Editing a nanobody against a bacterial HAD-superfamily hydrolase

The surface this nanobody covers is a patch of helices and adjoining loops on a bacterial HAD-superfamily hydrolase (subfamily IA, variant 3). It offers hydrophobic side chains, exposed backbone and a pair of neighbouring arginines.

Target sequence: MKLVERPKAVFWDIDGTLITTEGLHFEVIRDWCAGHGYLLTEEANIELLGKTMPEKWAILQPRLPAGLTEDAFRADCACAYMAGLRADMMRPGPVAAVKRLHTLGVLQAAVSNGEAPVIEANLRVLGLWELMAFTVCGNDVACGKPAPDPYQEAARRAGLAPHECMAVEDSIVGVTSAVTGGLVTLAWPEADAGAPVELPGATLTLRDDADFPWAAFEA

Starting nanobody: QVQLQESGGGLVQAGESLRLSCAASGGISSISNLGWFRQAPGKEREFVASIATSRSYPYAMDFVKGRFTISRDNSKNTLYLQMNSLKPEDTAVYYCAAIVGDRFDTDENAYDYWGQGTQVTVSS

The predicted pose of the binder on its target:
Amino acid sequence: MKLVERPKAVFWDIDGTLITTEGLHFEVIRDWCAGHGYLLTEEANIELLGKTMPEKWAILQPRLPAGLTEDAFRADCACAYMAGLRADMMRPGPVAAVKRLHTLGVLQAAVSNGEAPVIEANLRVLGLWELMAFTVCGNDVACGKPAPDPYQEAARRAGLAPHECMAVEDSIVGVTSAVTGGLVTLAWPEADAGAPVELPGATLTLRDDADFPWAAFEA
Amino acid sequence: QVQLQESGGGLVQAGESLRLSCAASGGISSISNLGWFRQAPGKEREFVASIATSRSYPYAMDFVKGRFTISRDNSKNTLYLQMNSLKPEDTAVYYCAAIVGDRFDTDENAYDYWGQGTQVTVSS
């Protein structure tokens, strides 16, 4: 497997890509909803996956008692998430790749629908905060993933054309965002996610950590 | 008030080296990135390289990669640009610039503070 040309920057998704967080995010939102009389099932959580917190609020608000606010939802969930966050949630392969790309002098940033304090907490627990030149969070753009806006904003800050940048993603929402944005797109789904997931539009889908295209960066 | 003062410019022959310095003073702790821009005669000002204040993350554009090295001496609050293998097309006024807050950007409009510039002239 090969990239033809060295990417000038690599932009990393966080949730599911660098760190396994779906369970914690679900638990945090489920527990918050339950505290307000709404039982969030795993099936209902599927429609929240990959969305920004304001988008999740828009979906949840009609199912919750009147008088609750988006601000309380976002603040309480962020607090509970950060309290439950652990280093053993890391994905070792992708984290090692960030560190190795850094030693090669590659510009790296994180691109997430998440909120800035949550993104910072994730990167710090992984030991990656200081290896990222910047982050693009849900509040930095008008439209989060799957819209191309987050990856296009990352490319703009780096002073690069989208096709000069590589995105690393684990999900259809994120892959759609990066592909629509015109980026070289590497899909890196978790190996233990059950049946192999096809992520159409990705330039390359990794099935084994050893298949990361180091040759494109080391030439 | 952040103040930036460049020095080290001059006239050199192609293939030679120069080191530019930028002394920073005033509210430096609010600065997230220090960087270099350049403006050739008749051209728009362009980003050259930057280094994050809190992360020591050097970044340089491809047109100078391998030839220019950005660094910072925290004890002197001084930013450096080591320019090797200079070419006539590197002739420009070089500006030191700073961005406030936790941001990285290559767009000059994102930068809050600017030095007066130092002329670098590379003769063929």

Every structure and outcome here comes from computation, with nothing measured in an assay. Numbering runs sequentially along each chain and follows no antibody scheme.

At the start, the binder's CDR2 lays Arg55, Tyr57 and Tyr59 across target Trp129 to Ala133, Leu107 and Ala158. CDR3 residues Phe104 to Asp107 cover target Phe134 and Arg156 to Gly159. Each mutant is compared with the parent sequence, meaning the best design so far.

1. With D105L, the predicted interaction is severely undermined. Binder Asp105 in CDR3 forms a salt bridge with target Arg156 and rests against Arg157, whereas the leucine mutant has no reliable placement. Leucine is similar in size but uncharged, which suggests that these arginines need a negative partner.

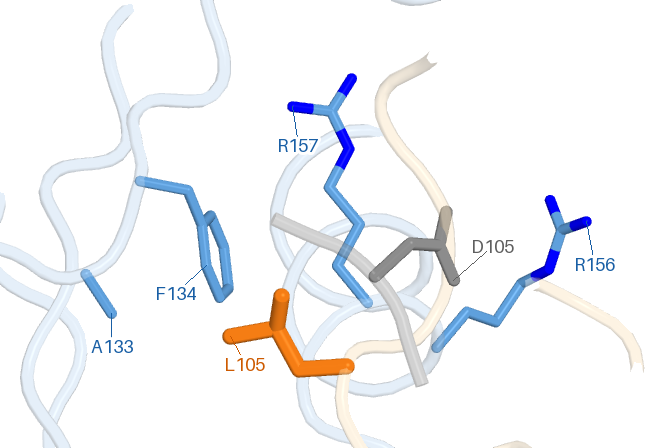
D105L beside target Ala133, Phe134, Arg156 and Arg157, with the old side chain gray, the new one orange and target residues blue. In every panel, a dashed line is a polar contact in that particular model; the text follows the consensus of the predictions, so the two can differ.

2. Against the parent sequence, the mutant carrying N33E, L34M, S54N and A110E is predicted to bind far more weakly. Of these binder positions, only Ser54 in CDR2 reaches the target, grazing Glu130. The mutant cannot be docked with any certainty, and the old contacts do not tell us why.

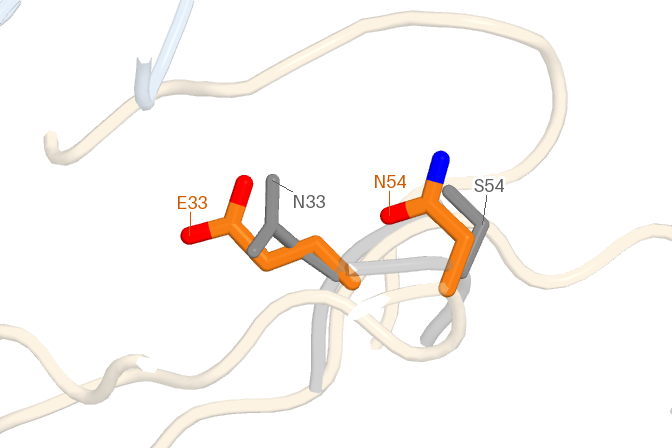
S54N and N33E, laid onto the parent's pose, with no target residue close enough to draw.

3. The binder receives A52T, and its modelled grip tightens. Neither alanine nor threonine at this CDR2 position keeps a contact with the target, although binder Thr106 now leans against target Arg157. The benefit may be indirect, with the branched side chain steadying the loop. Thr52 enters the parent sequence.

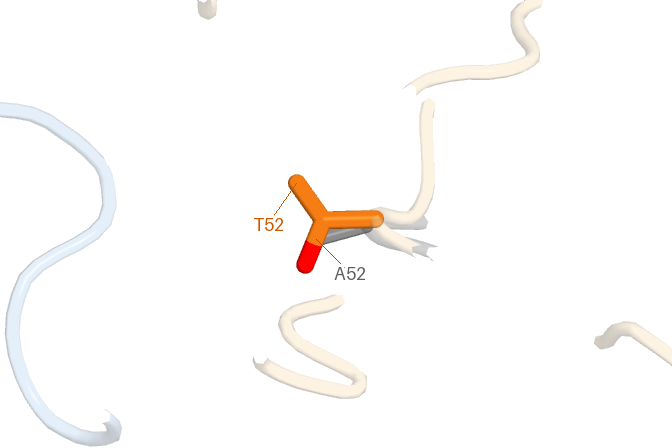
A52T, with no target residue near enough to show.

4. Y59R, D102R, D105T and T106E together seem to hurt predicted binding badly, leaving no credible complex. In the parent, binder Tyr59 lies on target Leu107 and hydrogen-bonds to the Ala158 backbone, Asp102 skims Trp129, Asp105 pairs with Arg156, and Thr106 bonds to the backbone of Arg157 and Gly159. With so much disturbed at once, no single edit can be blamed.

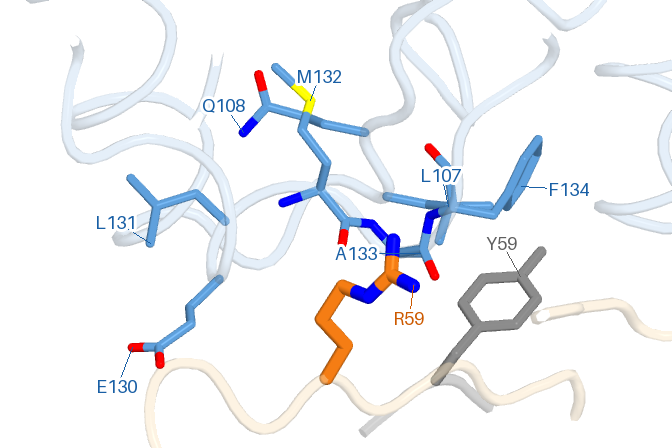
Y59R, laid onto the parent's pose, near target Leu107, Gln108 and Glu130 to Phe134.

5. R55W greatly weakens the computed interaction. Binder Arg55 rests on target Trp129 and hydrogen-bonds to the backbone of Trp129 and Met132. Tryptophan settles against Met132 and Ala133 without those bonds, and binder Thr106 slips off Arg157. Aromatic bulk apparently cannot replace a long, flexible donor reaching for backbone carbonyls.

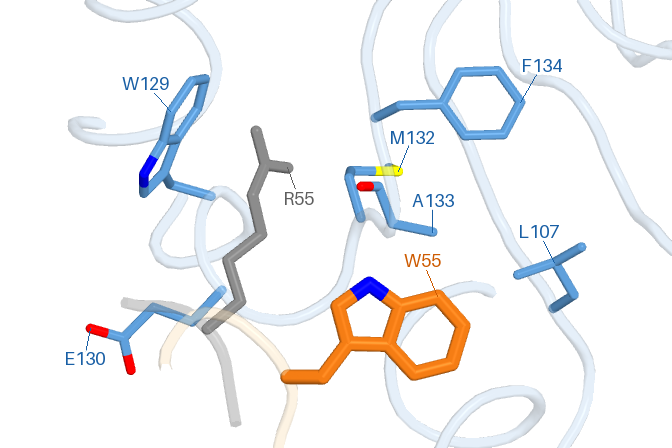
R55W among target Leu107, Trp129, Glu130, Met132, Ala133 and Phe134.

6. The mutant with F104Y, D105G, T106R and D107N is expected to bind much more weakly than its parent, and it finds no dependable binding mode. Binder Phe104 had covered target Ala133 and Phe134, while Thr106 held the backbone around Arg157. Removing both aspartates that pair with Arg156, while adding an arginine, plausibly spoils the charge match, though the edits are not separated.

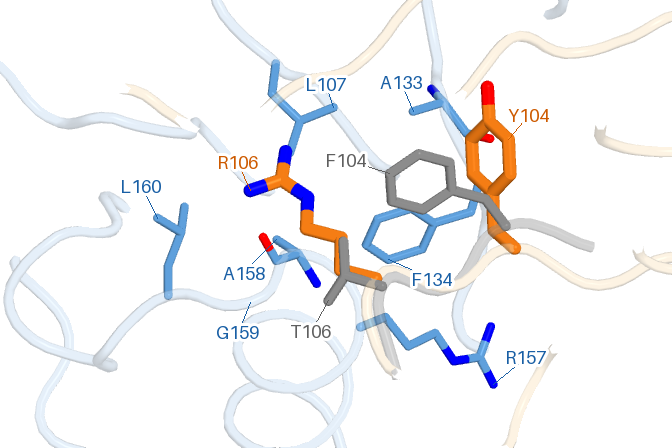
F104Y and T106R, laid onto the parent's pose, near target Leu107, Ala133, Phe134 and Arg157 to Leu160.

7. A110Y alters CDR3, and the predicted hold becomes firmer. Binder Ala110 makes no lasting contact, but tyrosine reaches target Arg156, and aromatic rings are good partners for arginine. Binder Arg103 also gains a salt bridge to Glu153, at the price of approaching Arg156 and Arg157, while Thr106 loses its side contact with Arg157. Tyr110 is carried forward.

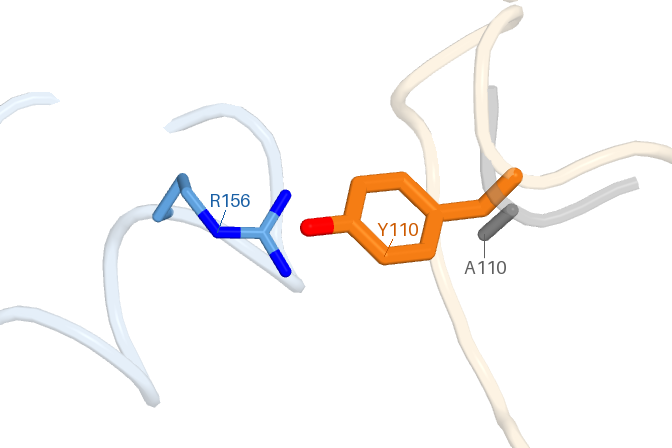
A110Y next to target Arg156.

8. D105Y appears very damaging to modelled binding. The tyrosine still lies against target Arg157 but gives up the salt bridge to Arg156. Further off, binder Tyr59 loses its bond to Ala158 and framework Asp62 its pairing with Lys8. New contacts from binder Arg55 to Phe134 and Tyr110 to Arg156 evidently do not compensate.

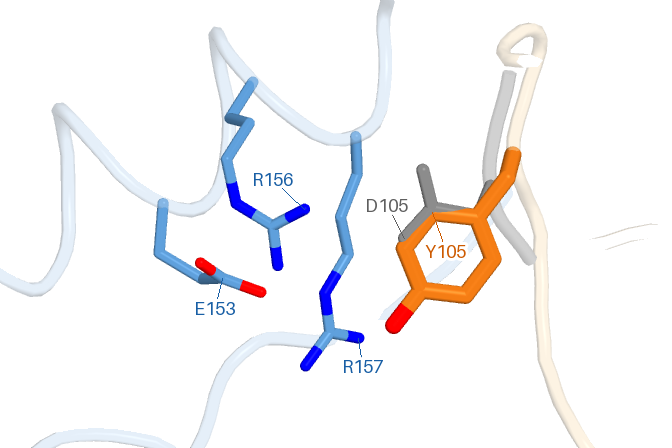
D105Y with target Glu153, Arg156 and Arg157.

9. N33E, T52A, S54N and N109D sharply undermine the predicted interaction, and the mutant's position on the target is unresolved. Among these binder residues, only Thr52 had any contact, brushing target Ala133. The set undoes the helpful A52T and shares N33E and S54N with mutant 2, making that pair suspect without isolating either.

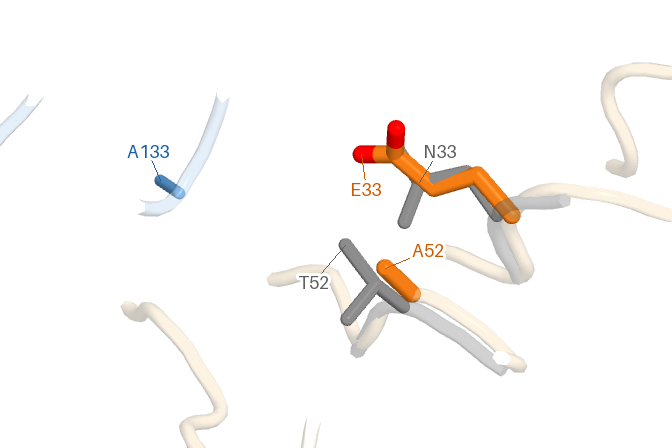
N33E and T52A, laid onto the parent's pose, with target Ala133.

10. The T52V mutant and the parent sequence are predicted to bind about equally. Valine brushes target Ala133 just as threonine does, although binder Phe104 loses its contact with that alanine. The two side chains share a branched shape, so shape probably matters more here than the hydroxyl. Thr52 stays.

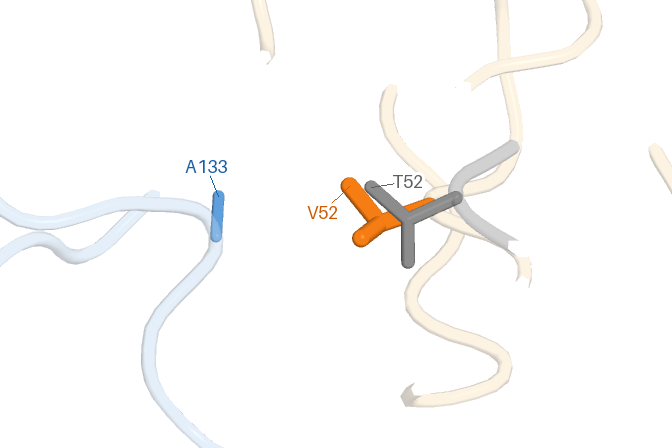
T52V beside target Ala133.

11. R55M loosens the binder's computed grip. Methionine holds neither target Trp129 nor the Met132 backbone, and binder Arg103 loses its salt bridge to Glu153, although Ser56 picks up a bond to the Glu130 backbone. Methionine has length and flexibility but no donor group, which again points to arginine's hydrogen bonding.

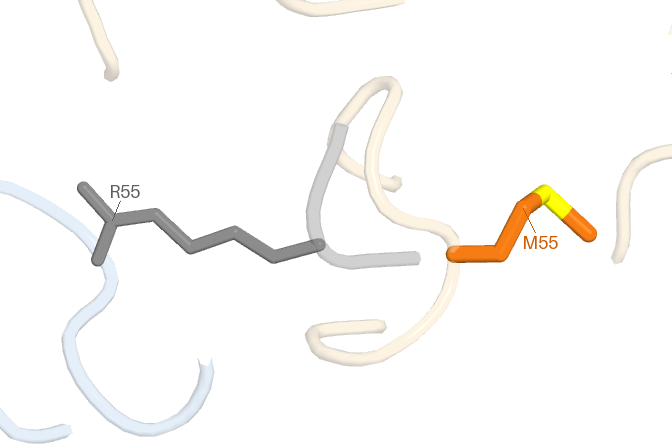
R55M, with the old binder laid onto the new pose and no target residue close enough to draw.

12. T106W seems to cost a great deal of predicted binding, and no trustworthy complex emerges. Binder Thr106 sits against target Ala158, hydrogen-bonding to the backbone of Arg157 and Gly159, partly through its own main chain. So close an approach probably leaves no room for an indole ring.

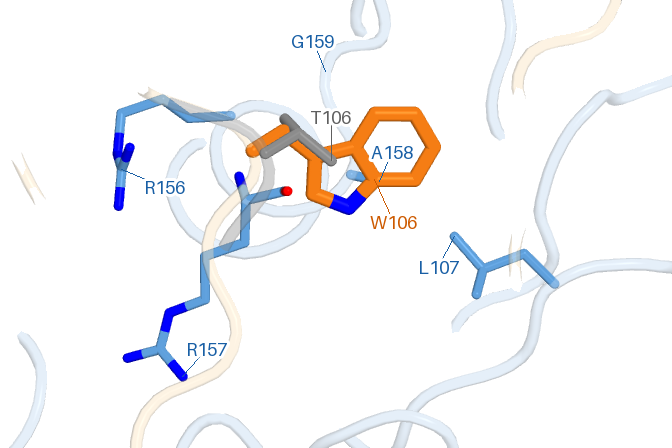
T106W, laid onto the parent's pose, near target Leu107 and Arg156 to Gly159.

13. Through Y59D, the modelled interaction is greatly weakened. The short, charged aspartate keeps neither tyrosine's contact with target Leu107 nor its bond to the Ala158 backbone. Binder Arg55 and Tyr57 also lose backbone bonds, to Met132 and Gln108 respectively, suggesting that Tyr59 helps seat the whole of CDR2.

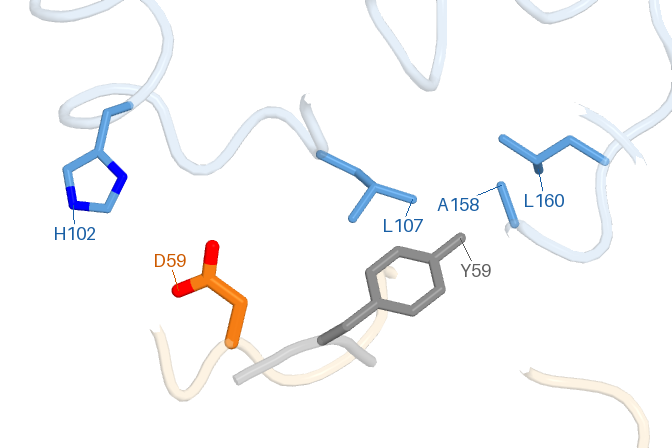
Y59D among target His102, Leu107, Ala158 and Leu160.

14. Relative to its parent, the D105Q mutant has far weaker predicted binding. Glutamine only grazes target Arg156 and Arg157, and binder Arg103 parts from Glu153. A polar amide thus does not stand in for aspartate. Taken with leucine and tyrosine, this argues that the negative charge is valuable, despite the acidic Glu153 nearby.

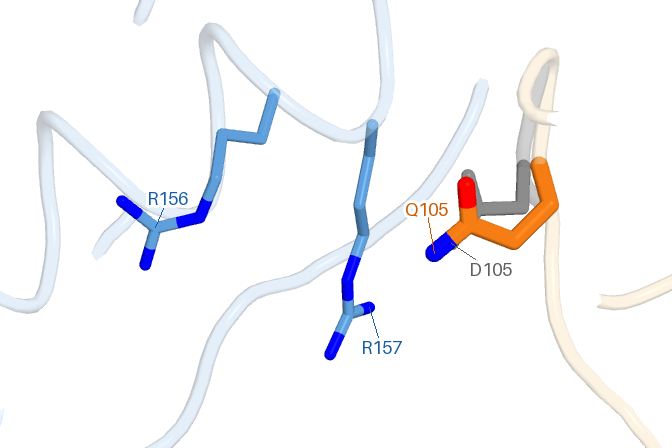
D105Q facing target Arg156 and Arg157.

15. The binder takes R55K, Y57M, F104L and T106S, and its expected grip slackens greatly. Binder Lys55 keeps the bond to the Met132 backbone, and Ser106 retains the bonds to Arg157 and Gly159 but leaves Ala158. Met57 loses target Leu107 and the Gln108 backbone bond, while Leu104 keeps Phe134 but not Ala133. Losing the aromatic rings is a plausible cause, though none of these edits is tested alone.

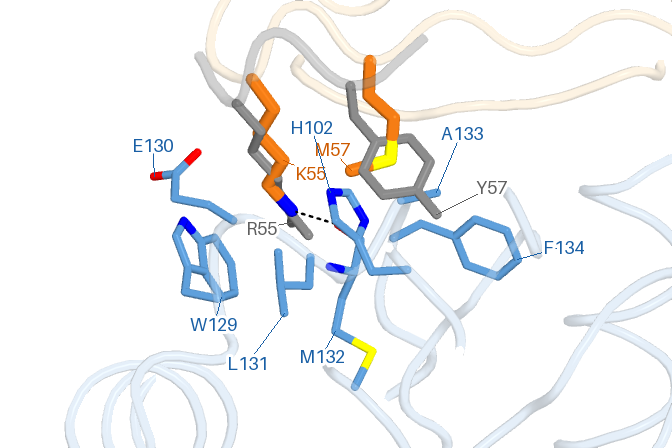
Y57M and R55K near target His102 and Trp129 to Phe134.

16. L34M, R103K, Y111F and D112Q together seem to help predicted binding. Binder positions 34, 111 and 112 stay clear of the target throughout. Unlike Arg103, Lys103 neither pairs with target Glu153 nor crowds Arg156 and Arg157. Relief of repulsion could explain the gain, but the credit belongs to the set, and all four edits pass into the parent sequence.

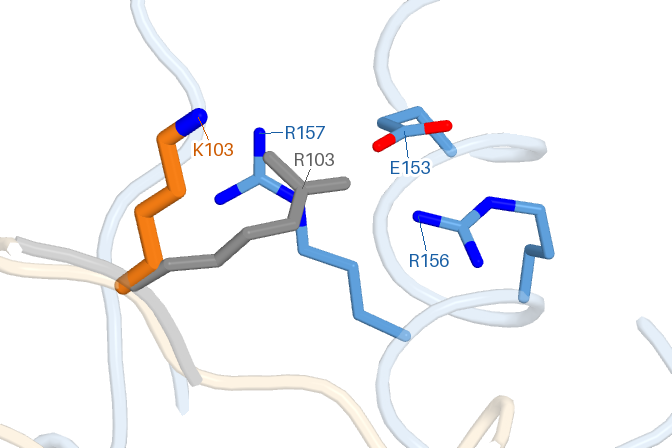
R103K with target Glu153, Arg156 and Arg157.

17. With F111W, the computed interaction is weakened. Neither ring at this CDR3 position engages the target. Binder Thr106 gains contact with Gly159 while Tyr59 loses its packing against Ala158, so the larger ring may shift the loop, but the contacts offer no clear explanation. Phe111 stays.

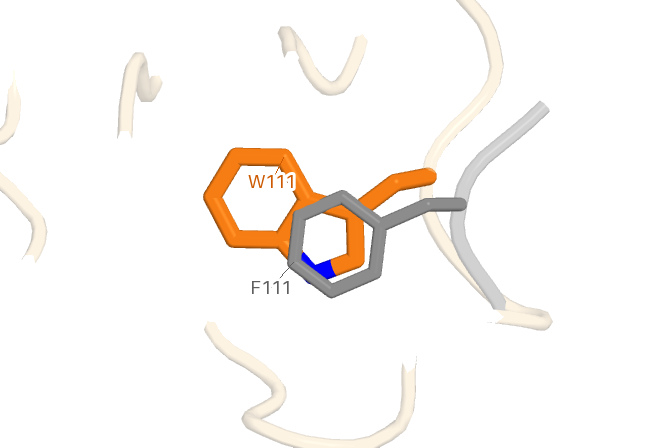
F111W, with no target residue within drawing range.

The best design overall is mutant 16, which carries L34M, A52T, R103K, A110Y, Y111F and D112Q. It is predicted to bind far better than the starting nanobody, with a confidently modelled interface.

Final sequence: QVQLQESGGGLVQAGESLRLSCAASGGISSISNMGWFRQAPGKEREFVASITTSRSYPYAMDFVKGRFTISRDNSKNTLYLQMNSLKPEDTAVYYCAAIVGDKFDTDENYFQYWGQGTQVTVSS

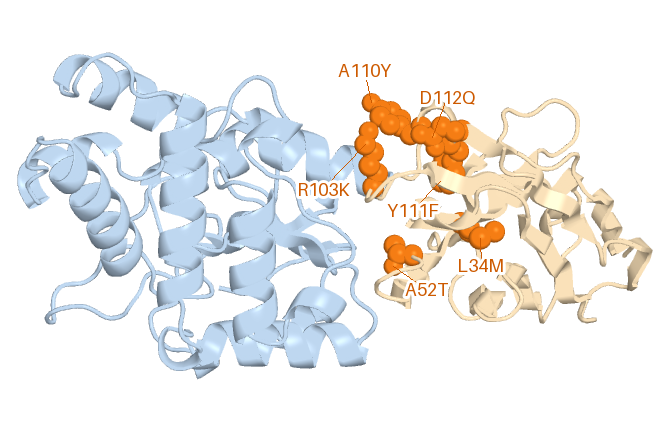
The whole final complex, with the target pale blue, the binder pale orange and side chains that differ from the start as orange spheres.

For this target, the predictions favor a CDR2 that combines hydrophobic cover with hydrogen bonds to exposed backbone. Binder position 55 suits a long donor, arginine, lying on target Trp129 and bonding to Met132. Tyrosines at 57 and 59 cover Leu107 and its surroundings while bonding to Gln108 and Ala158. Framework Asp62 and Lys65 secure the edge at target Lys8 and Gly105.

In CDR3, they favor aspartates at 105 and 107 and a tyrosine at 110, all facing target Arg156. Binder Phe104 supplies a ring against Ala133 and Phe134, and the compact Thr106 fits the backbone from Arg157 to Gly159. Just behind the interface, a small branched residue suits position 52.

They argue against a neutral residue at 105, tryptophan at 55, 106 or 111, methionine at 55 and aspartate at 59. More tentatively, they discourage positive charge close to the target's arginine pair, and combining N33E with S54N.